The target is a thioesterase domain-containing protein from Corynebacterium, possibly a single domain of it.

Target sequence: MSTEDNTNTSAQVHTTRIPVRWSDFDRFNHLNNVSYIEVAQEARTAFAQDEFAARGLPIPAVFVRRTEVDYFRPILPDTTAVEIDTTVVQIGTTSFTTHQSIKDRNGTVCCTVDCVQIAVDLATSSPRAITKHELGVLTQVADSAVINEATSADDSAEASADD

Starting minibinder sequence: NDPDDYVVRSLRFWFDDDKKAYVAVANVTDPDGNTLILKGSIPVPPISPLADEMMVELMRRFLAVIEELKRQ

The predicted pose of the binder on its target:
Amino acid sequence: MSTEDNTNTSAQVHTTRIPVRWSDFDRFNHLNNVSYIEVAQEARTAFAQDEFAARGLPIPAVFVRRTEVDYFRPILPDTTAVEIDTTVVQIGTTSFTTHQSIKDRNGTVCCTVDCVQIAVDLATSSPRAITKHELGVLTQVADSAVINEATSADDSAEASADD
Amino acid sequence: NDPDDYVVRSLRFWFDDDKKAYVAVANVTDPDGNTLILKGSIPVPPISPLADEMMVELMRRFLAVIEELKRQ
């Protein structure tokens, strides 16, 4: 688990722990379905803070195009903080997709959240190409297949939407 | 088996360009093991920084529907 100095740029996973409160559990002692959505958003915010803002880089403005949530197991009240892993599983010309795993105290993946985000130019409110700088950050948390695909499409990153 | 056993399996949430709205569909297993599909939408501007808040609102609406079904 500790940080390793590997020469291989293997996919890195952004991991954060998000506390849950007793009021986040419903009367059946299950984490409320809304709470999974909220902690996933917090984890994406933490990713943006850690990988962009904390490094002095501007956080890209994004539009959420699509989110898919899958619930596999209830999270029970003995979990006081969820551990959320975030990876990038797709990078297109104007878009990227994060995959998040929400884990209970035992490390069991209880829910996944896939989120398609479109980079936007705030001045025009229009989709824009992911910059080379942003691509560098996104590939740090992507697996090698995603990295290879994104690198191969580099010449077209400025011209077309990924659809 | 618990007659209140509704289980949310998934939520699919997206921006629908034709409707100018965020749309969500939840797949729920009812107490009989049958699939219940819940659908909703919230009209919004084409680009909105409030997407996660809209998704939360739609899920809350779905959970309220489930609670009403339990009372019946």
């Amino acid at each position: 688990m500790s940080t390793e100095d590997n020469t291989n740029t293997s996919a890195q996973v952004h991991t954060t722990r998000i506390p849950v409160r007793w009021s986040d559990f419903d009367r059946f002692n299950h984490l409320n379905n809304v709470s999974y959505i909220e902690v996933a958003q917090e984890a994406r915010t933490a990713f943006a803070q850690d990988e962009f803002a904390a490094r002095g880089l501007p956080i890209p403005a994004v539009f959420v195009r699509r989110t898919e949530v899958d619930y596999f197991r209830p999270i029970l009240p003995d979990t006081t903080a969820v551990e959320i892993d975030t990876t990038v599983v797709q990078i297109g010309t104007t878009s990227f997709t994060t995959h998040q795993s929400i884990k209970d105290r035992n490390g069991t993946v209880c829910c996944t959240v896939d989120c398609v985000q479109i980079a936007v130019d705030l001045a025009t409110s229009s989709p824009r190409a992911i910059t080379k700088h942003e691509l560098g950050v996104l590939t740090q948390v992507a697996d090698s297949a995603v990295i290879n695909e994104a690198t191969s499409a580099d010449d077209s990153a400025e011209a077309s939407a990924d659809d | 088996n618990d007659p209140d056993d509704y289980v949310v399996r998934s939520l699919r949430f997206w921006f629908d360009d034709d409707k100018k709205a965020y749309v969500a569909v939840a797949n729920v297993t009812d107490p009989d093991g049958n699939t219940l599909i819940l659908k909703g939408s919230i009209p919004v501007p084409p680009i909105s920084p409030l997407a996660d808040e809209m998704m939360v609102e739609l899920m809350r609406r779905f959970l309220a529907v489930i609670e009403e079904l339990k009372r019946q």

Every structure and binding effect described here was predicted by computation, not measured.

## Round 1: D30A

D30, on the binder's second strand, had no lasting contact with the target. Replacing it with alanine left predicted affinity essentially unchanged. A30 also stayed clear of the target, which probably explains why the lost charge mattered little, although binder N1 gained a hydrogen bond to target H30. The starting design remained the running best.

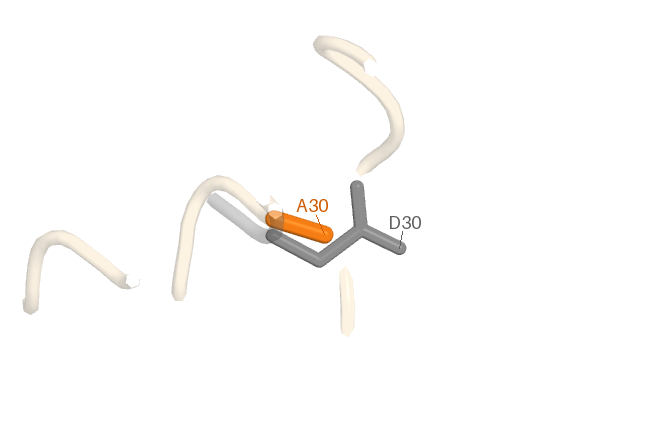
D30A, with no target residue near enough to draw; close-ups show old side chains in gray, new ones in orange and target residues in blue. These views use one predicted model apiece and draw its polar contacts as dashes; the discussion ignores those that don't recur across predictions.

## Round 2: F15Y

F15, on the binder's first strand, lay against target F63 and hydrogen-bonded through its backbone to target R65. The replacement with tyrosine was predicted to improve binding. Y15 kept the F63 contact and the backbone pairing with R65. Its hydroxyl found no new partner on the target, so the contacts did not explain the gain. F15Y was carried into the running best.

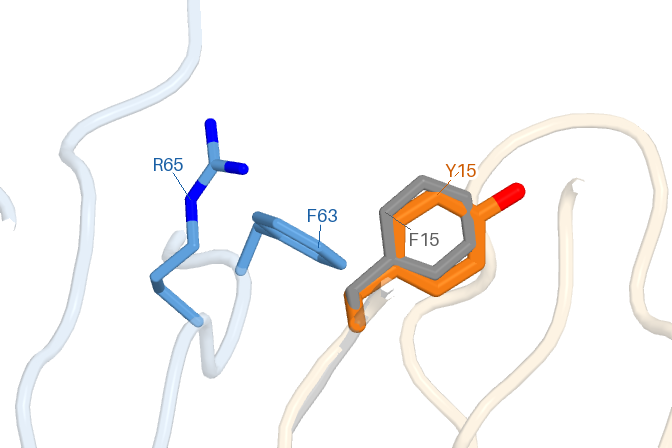
F15Y beside target F63 and R65.

## Round 3: R9L

Binder R9, on the first strand, met the target only through a backbone hydrogen bond with Y71. With leucine there, predicted affinity decreased sharply. The backbone bond survived, but contacts shifted elsewhere: binder F13, A51 and M55 lost target T67, V64 and I37, respectively, while others formed. Arginine may have supported the binder's own fold or its seating on the target. The replacement was dropped.

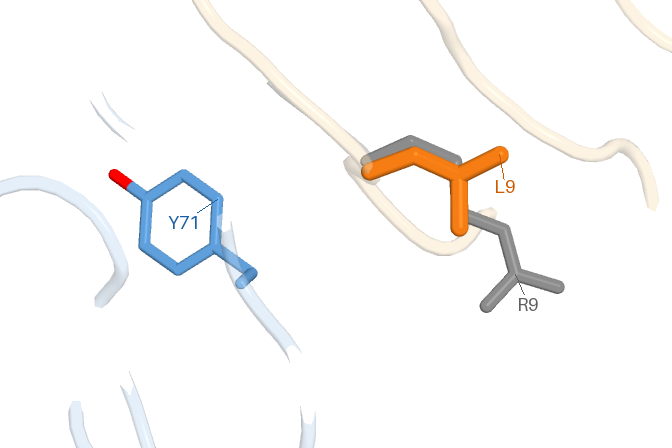
R9L with target Y71.

## Round 4: Y22I

Y22, on the binder's second strand, rested on target F63 and hydrogen-bonded to the backbone of target V64. The isoleucine variant was far less likely to bind, by the model, and was set aside. I22 made neither contact, and binder I47 lost F63 as well. A short side chain without a hydroxyl presumably could neither reach the aromatic ring nor satisfy the backbone beside it.

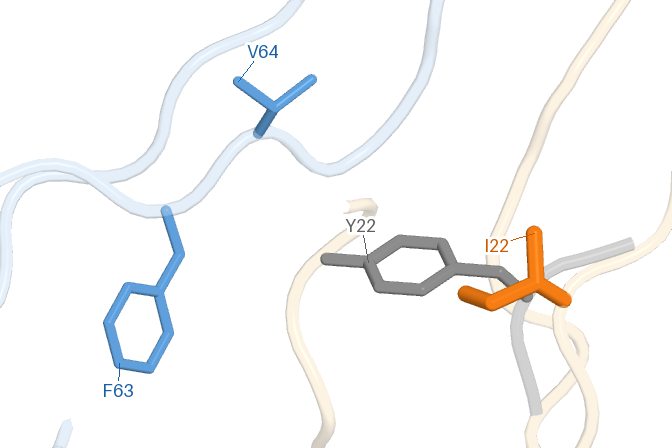
Y22I near target F63 and V64.

## Round 5: R9V

Binder R9, paired by its backbone with target Y71, was next replaced with valine. This was predicted to impair binding severely, and the running best stood. The backbone bond again held, and the same contacts to target T67, V64 and I37 were lost as with leucine. Valine generally suits strands, so poor strand propensity was an unlikely cause. Both results suggested a need for arginine's length or polarity, for reasons the direct contacts did not reveal.

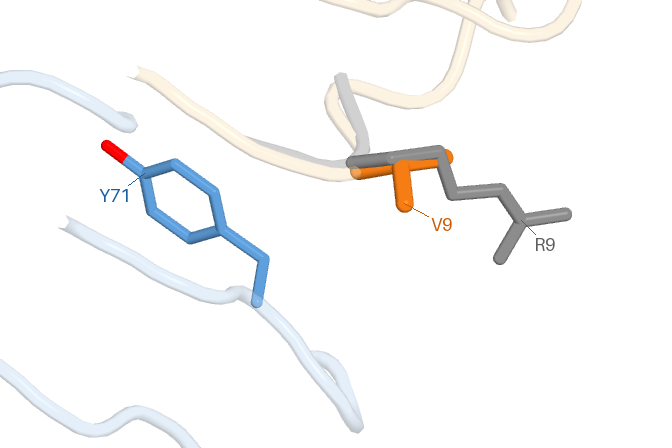
R9V alongside target Y71.

## Round 6: F13Y

F13, on the binder's first strand, met target T67 with both a backbone hydrogen bond and its ring. Predicted affinity decreased when it became tyrosine. Y13 retained the backbone bond but lost the side-chain contact, perhaps because the added hydroxyl kept the ring from settling in the same place. F13 stayed.

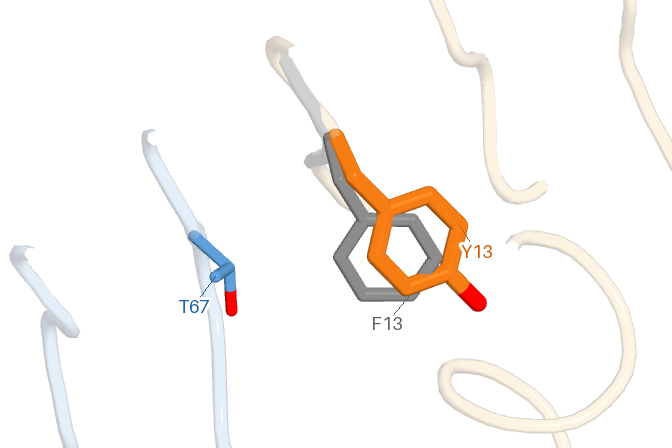
F13Y next to target T67.

## Round 7: L11R

Binder L11, in the middle of the first strand, paired with the backbone of target V69 and leaned on its side chain. Arginine made the design much less likely to bind, by the model, and was not kept. The binder could no longer be placed reliably, so no new contacts could be assigned. Forcing a long, charged side chain against a hydrophobic patch was the likely problem.

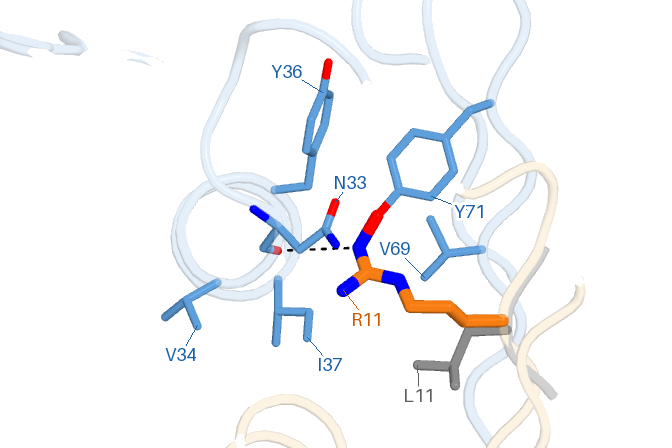
L11R among target N33, V34, Y36, I37, V69 and Y71.

## Round 8: Y15F and M54F

Binder Y15 touched target F63 and paired with the backbone of R65, while M54, on the binder's helix, had no persistent target contact. Making both phenylalanine had little effect on predicted binding, and the running best was retained. F15 kept the backbone bond but lost F63, which binder P49 now touched, and F54 stayed off the target. Either M54F offset the reversal of round 2 or tyrosine's advantage depended on context; the pair could not distinguish these.

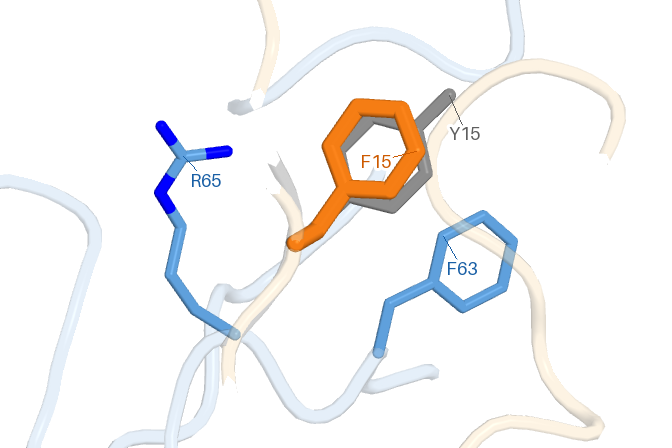
Y15F with target F63 and R65.

## Round 9: F13V and K70L

Binder F13 contacted target T67 through backbone and ring, and K70, on the binder's helix, sat near the like charge of target R27. Together the replacements were predicted to impair binding and were discarded. L70 removed the charge pairing without adding a contact. V13 kept only its backbone bond, and binder L11 lost its side-chain contact with target V69. As in round 6, poorer packing at T67 was a plausible cause, though K70L could have contributed.

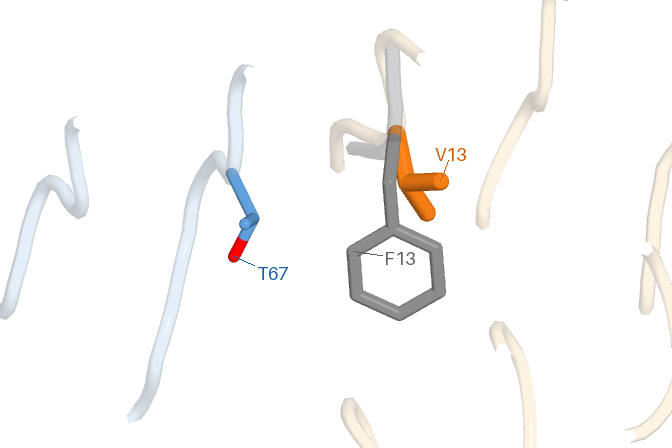
F13V beside target T67.

## Round 10: M55A

M55 extended from the binder's helix to target I37 and T67. Shortening it to alanine left predicted affinity about level. A55 only grazed I37, while new contacts appeared elsewhere, including a salt bridge from binder E67 to target R27. Those may have compensated, or the methionine may have contributed little. The running best kept M55.

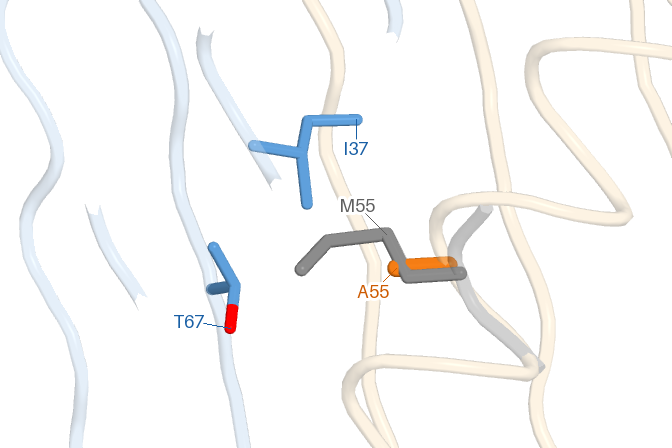
M55A facing target I37 and T67.

## Round 11: V56G and M59I

On the binder's helix, V56 touched target V34, and M59 reached across target N33, V34, I37 and Y71. With both replaced, the design was less likely to bind, by the model, and was not adopted. G56 made no contact, I59 reached only V34 and I37, and binder R60 lost its salt bridge with target E38. Glycine tends to destabilize helices and isoleucine has less reach than methionine, so either could have been responsible.

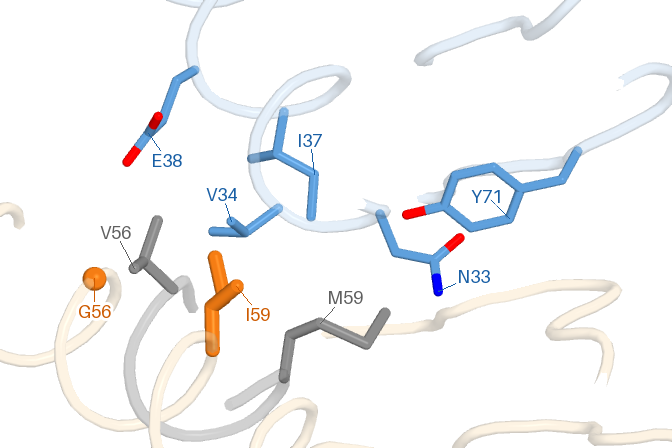
M59I and V56G with target N33, V34, I37, E38 and Y71.

## Round 12: I47N and E67N

In the running best, binder loop residue I47 lay against target F63, and E67, on the binder's helix, just brushed target R27. Asparagine at both positions made no appreciable difference to predicted binding, and neither was kept. N47 still touched F63 and added a hydrogen bond to the backbone of target S125, while N67 had no contact. The loop seemed able to accommodate a polar residue given a partner for it.

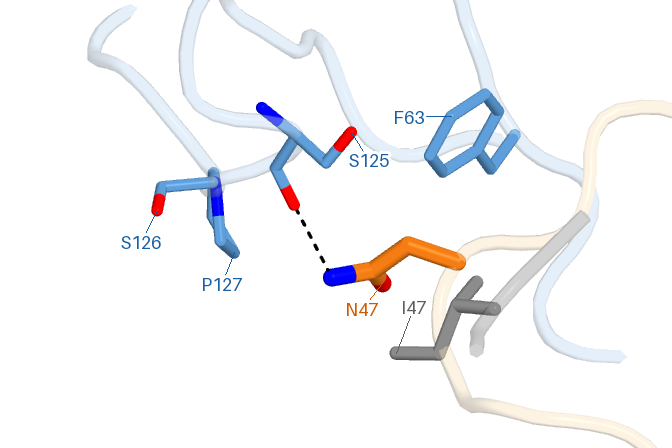
I47N near target F63, S125, S126 and P127.

## Round 13: D17E and A51L

Binder loop residue D17 formed a salt bridge with target R65, and A51, on the binder's helix, sat against target V64. Predicted affinity decreased steeply with the two larger residues, which were dropped. Neither E17 nor L51 held a target contact, and binder M59 and R60 lost target Y71 and V34, respectively. Leucine may have been too bulky where the helix approached V64, or glutamate poorly placed for the salt bridge; the effects were not separated.

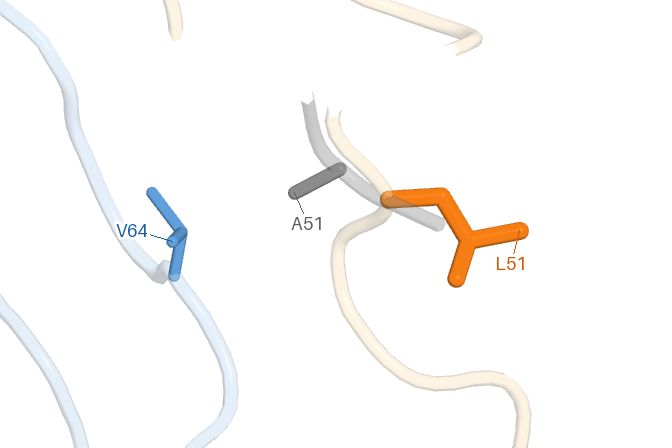
A51L beside target V64.

## Round 14: D2E

D2, in the loop at the binder's N-terminus, touched target F28. With glutamate, the design was about as likely to bind, by the model. E2 lost F28, while binder E67 gained a salt bridge with target R27. The terminal contact was probably peripheral, and the running best did not change.

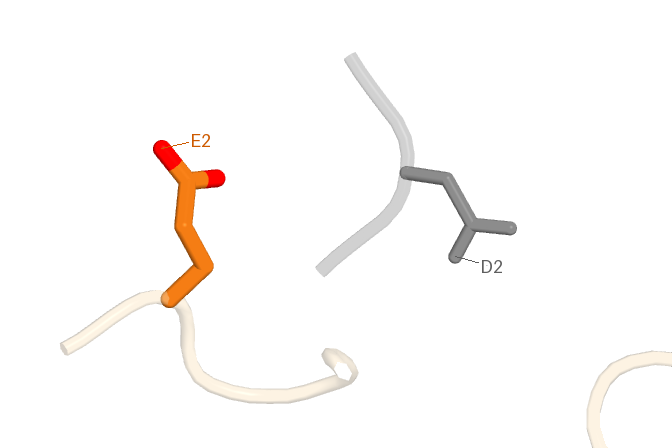
D2E, with the old binder laid onto the new pose and no target residue near enough to draw.

## Round 15: P46A and I47L

In the binder's loop before the helix, P46 had no regular target contact and I47 touched target F63. Predicted affinity increased with the two replacements. A46 stayed off the target, but L47 spread across target F63, R65 and I118, and binder P49 also met F63. Removing proline's constraint may have let the loop settle, or leucine may have fitted the patch better. Both were carried into the running best.

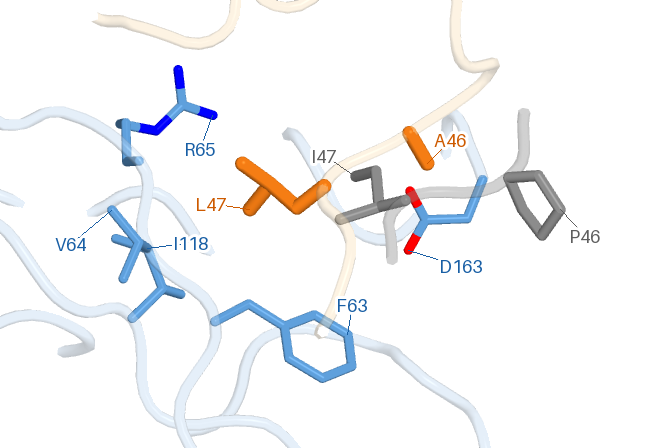
I47L and P46A with target F63, V64, R65, I118 and D163.

## Round 16: L11I

Binder L11, which met target V69 through backbone and side chain, became isoleucine. Predicted affinity held steady. I11 preserved both interactions, which together with round 7 suggested that hydrophobic character mattered more here than exact branching. The running best kept leucine.

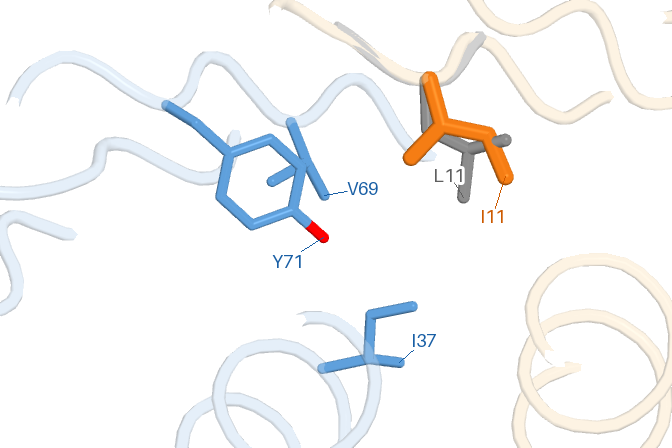
L11I among target I37, V69 and Y71.

## Round 17: L47Y and K70W

Binder L47 covered target F63, R65 and I118, and binder K70 remained near the positive charge of target R27. The aromatic pair was predicted neither to improve nor to impair binding, and was not carried forward. Y47 covered the same patch and W70 lay against target R27 and F28, but binder D17 lost its salt bridge with R65. Gains and losses may have cancelled.

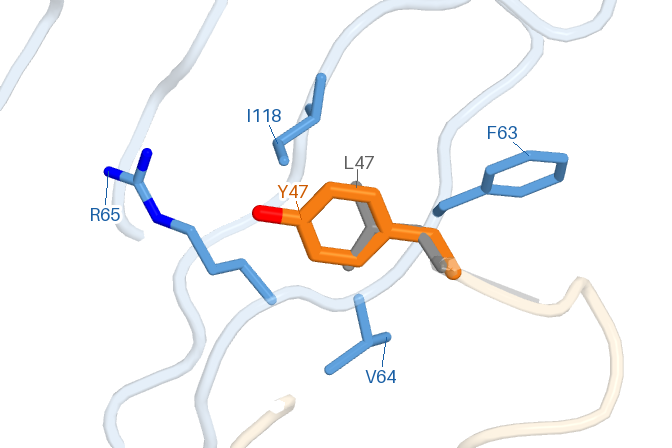
L47Y with target F63, V64, R65 and I118.

## Round 18: L47M

Binder L47, in contact with target F63, R65 and I118, was replaced with methionine alone. The model found binding about equally likely, so leucine stayed. M47 reached the same residues, as might be expected of a flexible hydrophobic side chain of similar size.

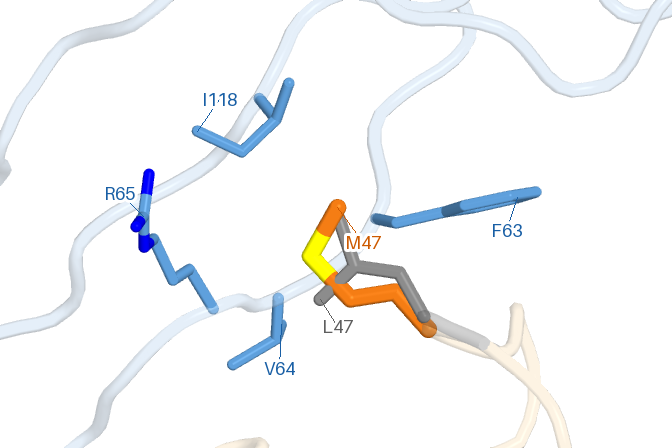
L47M against target F63, V64, R65 and I118.

## Round 19: L47I

Binder L47, on the same target patch of F63, R65 and I118, was returned to isoleucine with A46 still in place. Predicted affinity barely moved, and the running best stood. I47 touched F63 and I118 but not R65. Because leucine showed no clear advantage, the gain in round 15 may have owed more to P46A.

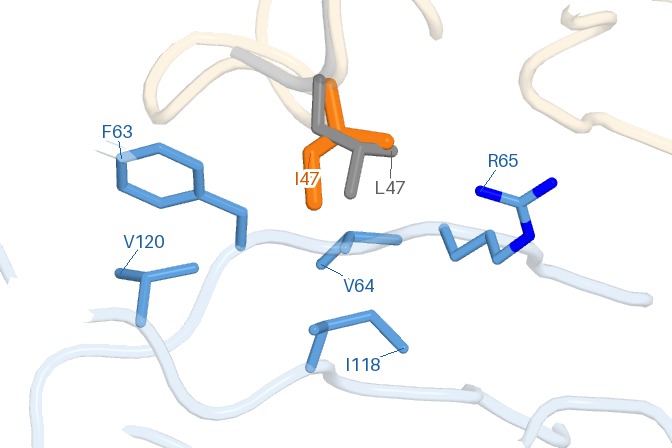
L47I near target F63, V64, R65, I118 and V120.

## The best design and what the target favors

The best design overall came from round 15 and carried F15Y, P46A and I47L. Its modelled interface was confident, and it was far more likely to bind than the starting design, by the model.

Final sequence: NDPDDYVVRSLRFWYDDDKKAYVAVANVTDPDGNTLILKGSIPVPALSPLADEMMVELMRRFLAVIEELKRQ

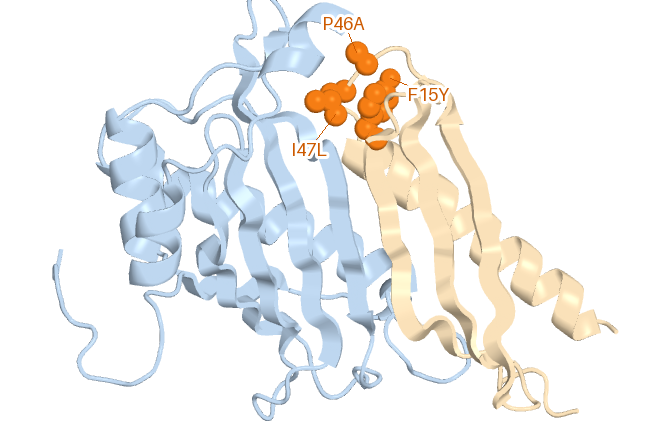
The whole final complex, with the target in pale blue, the binder in pale orange and side chains that differ from the start as orange spheres.

The predictions favored a binder strand whose positions 9, 11, 13 and 15 paired with the backbone of target Y71, V69, T67 and R65. Side chains along it mattered too: arginine at 9, leucine or isoleucine at 11, phenylalanine at 13 and, less certainly, tyrosine at 15. On the binder's second strand, they favored tyrosine at 22, which could hydrogen-bond to the backbone of target V64.

The binder's helix covered target V64, V34 and I37. The models preferred a small A51 with V56 and the long M59, although these were tested only in paired replacements, while M55 could be trimmed. Salt bridges joined binder R12 to target E68 and D70, D17 to R65, D52 to R44 and R60 to E38, but none was tested alone. In the binder's loop, the predictions favored alanine at 46 with any of several hydrophobic residues at 47, facing target F63 and I118.

The replacements to avoid, by the model, were leucine or valine at binder position 9, arginine at 11, tyrosine at 13 and isoleucine at 22, along with the pairs F13V with K70L, V56G with M59I, and D17E with A51L.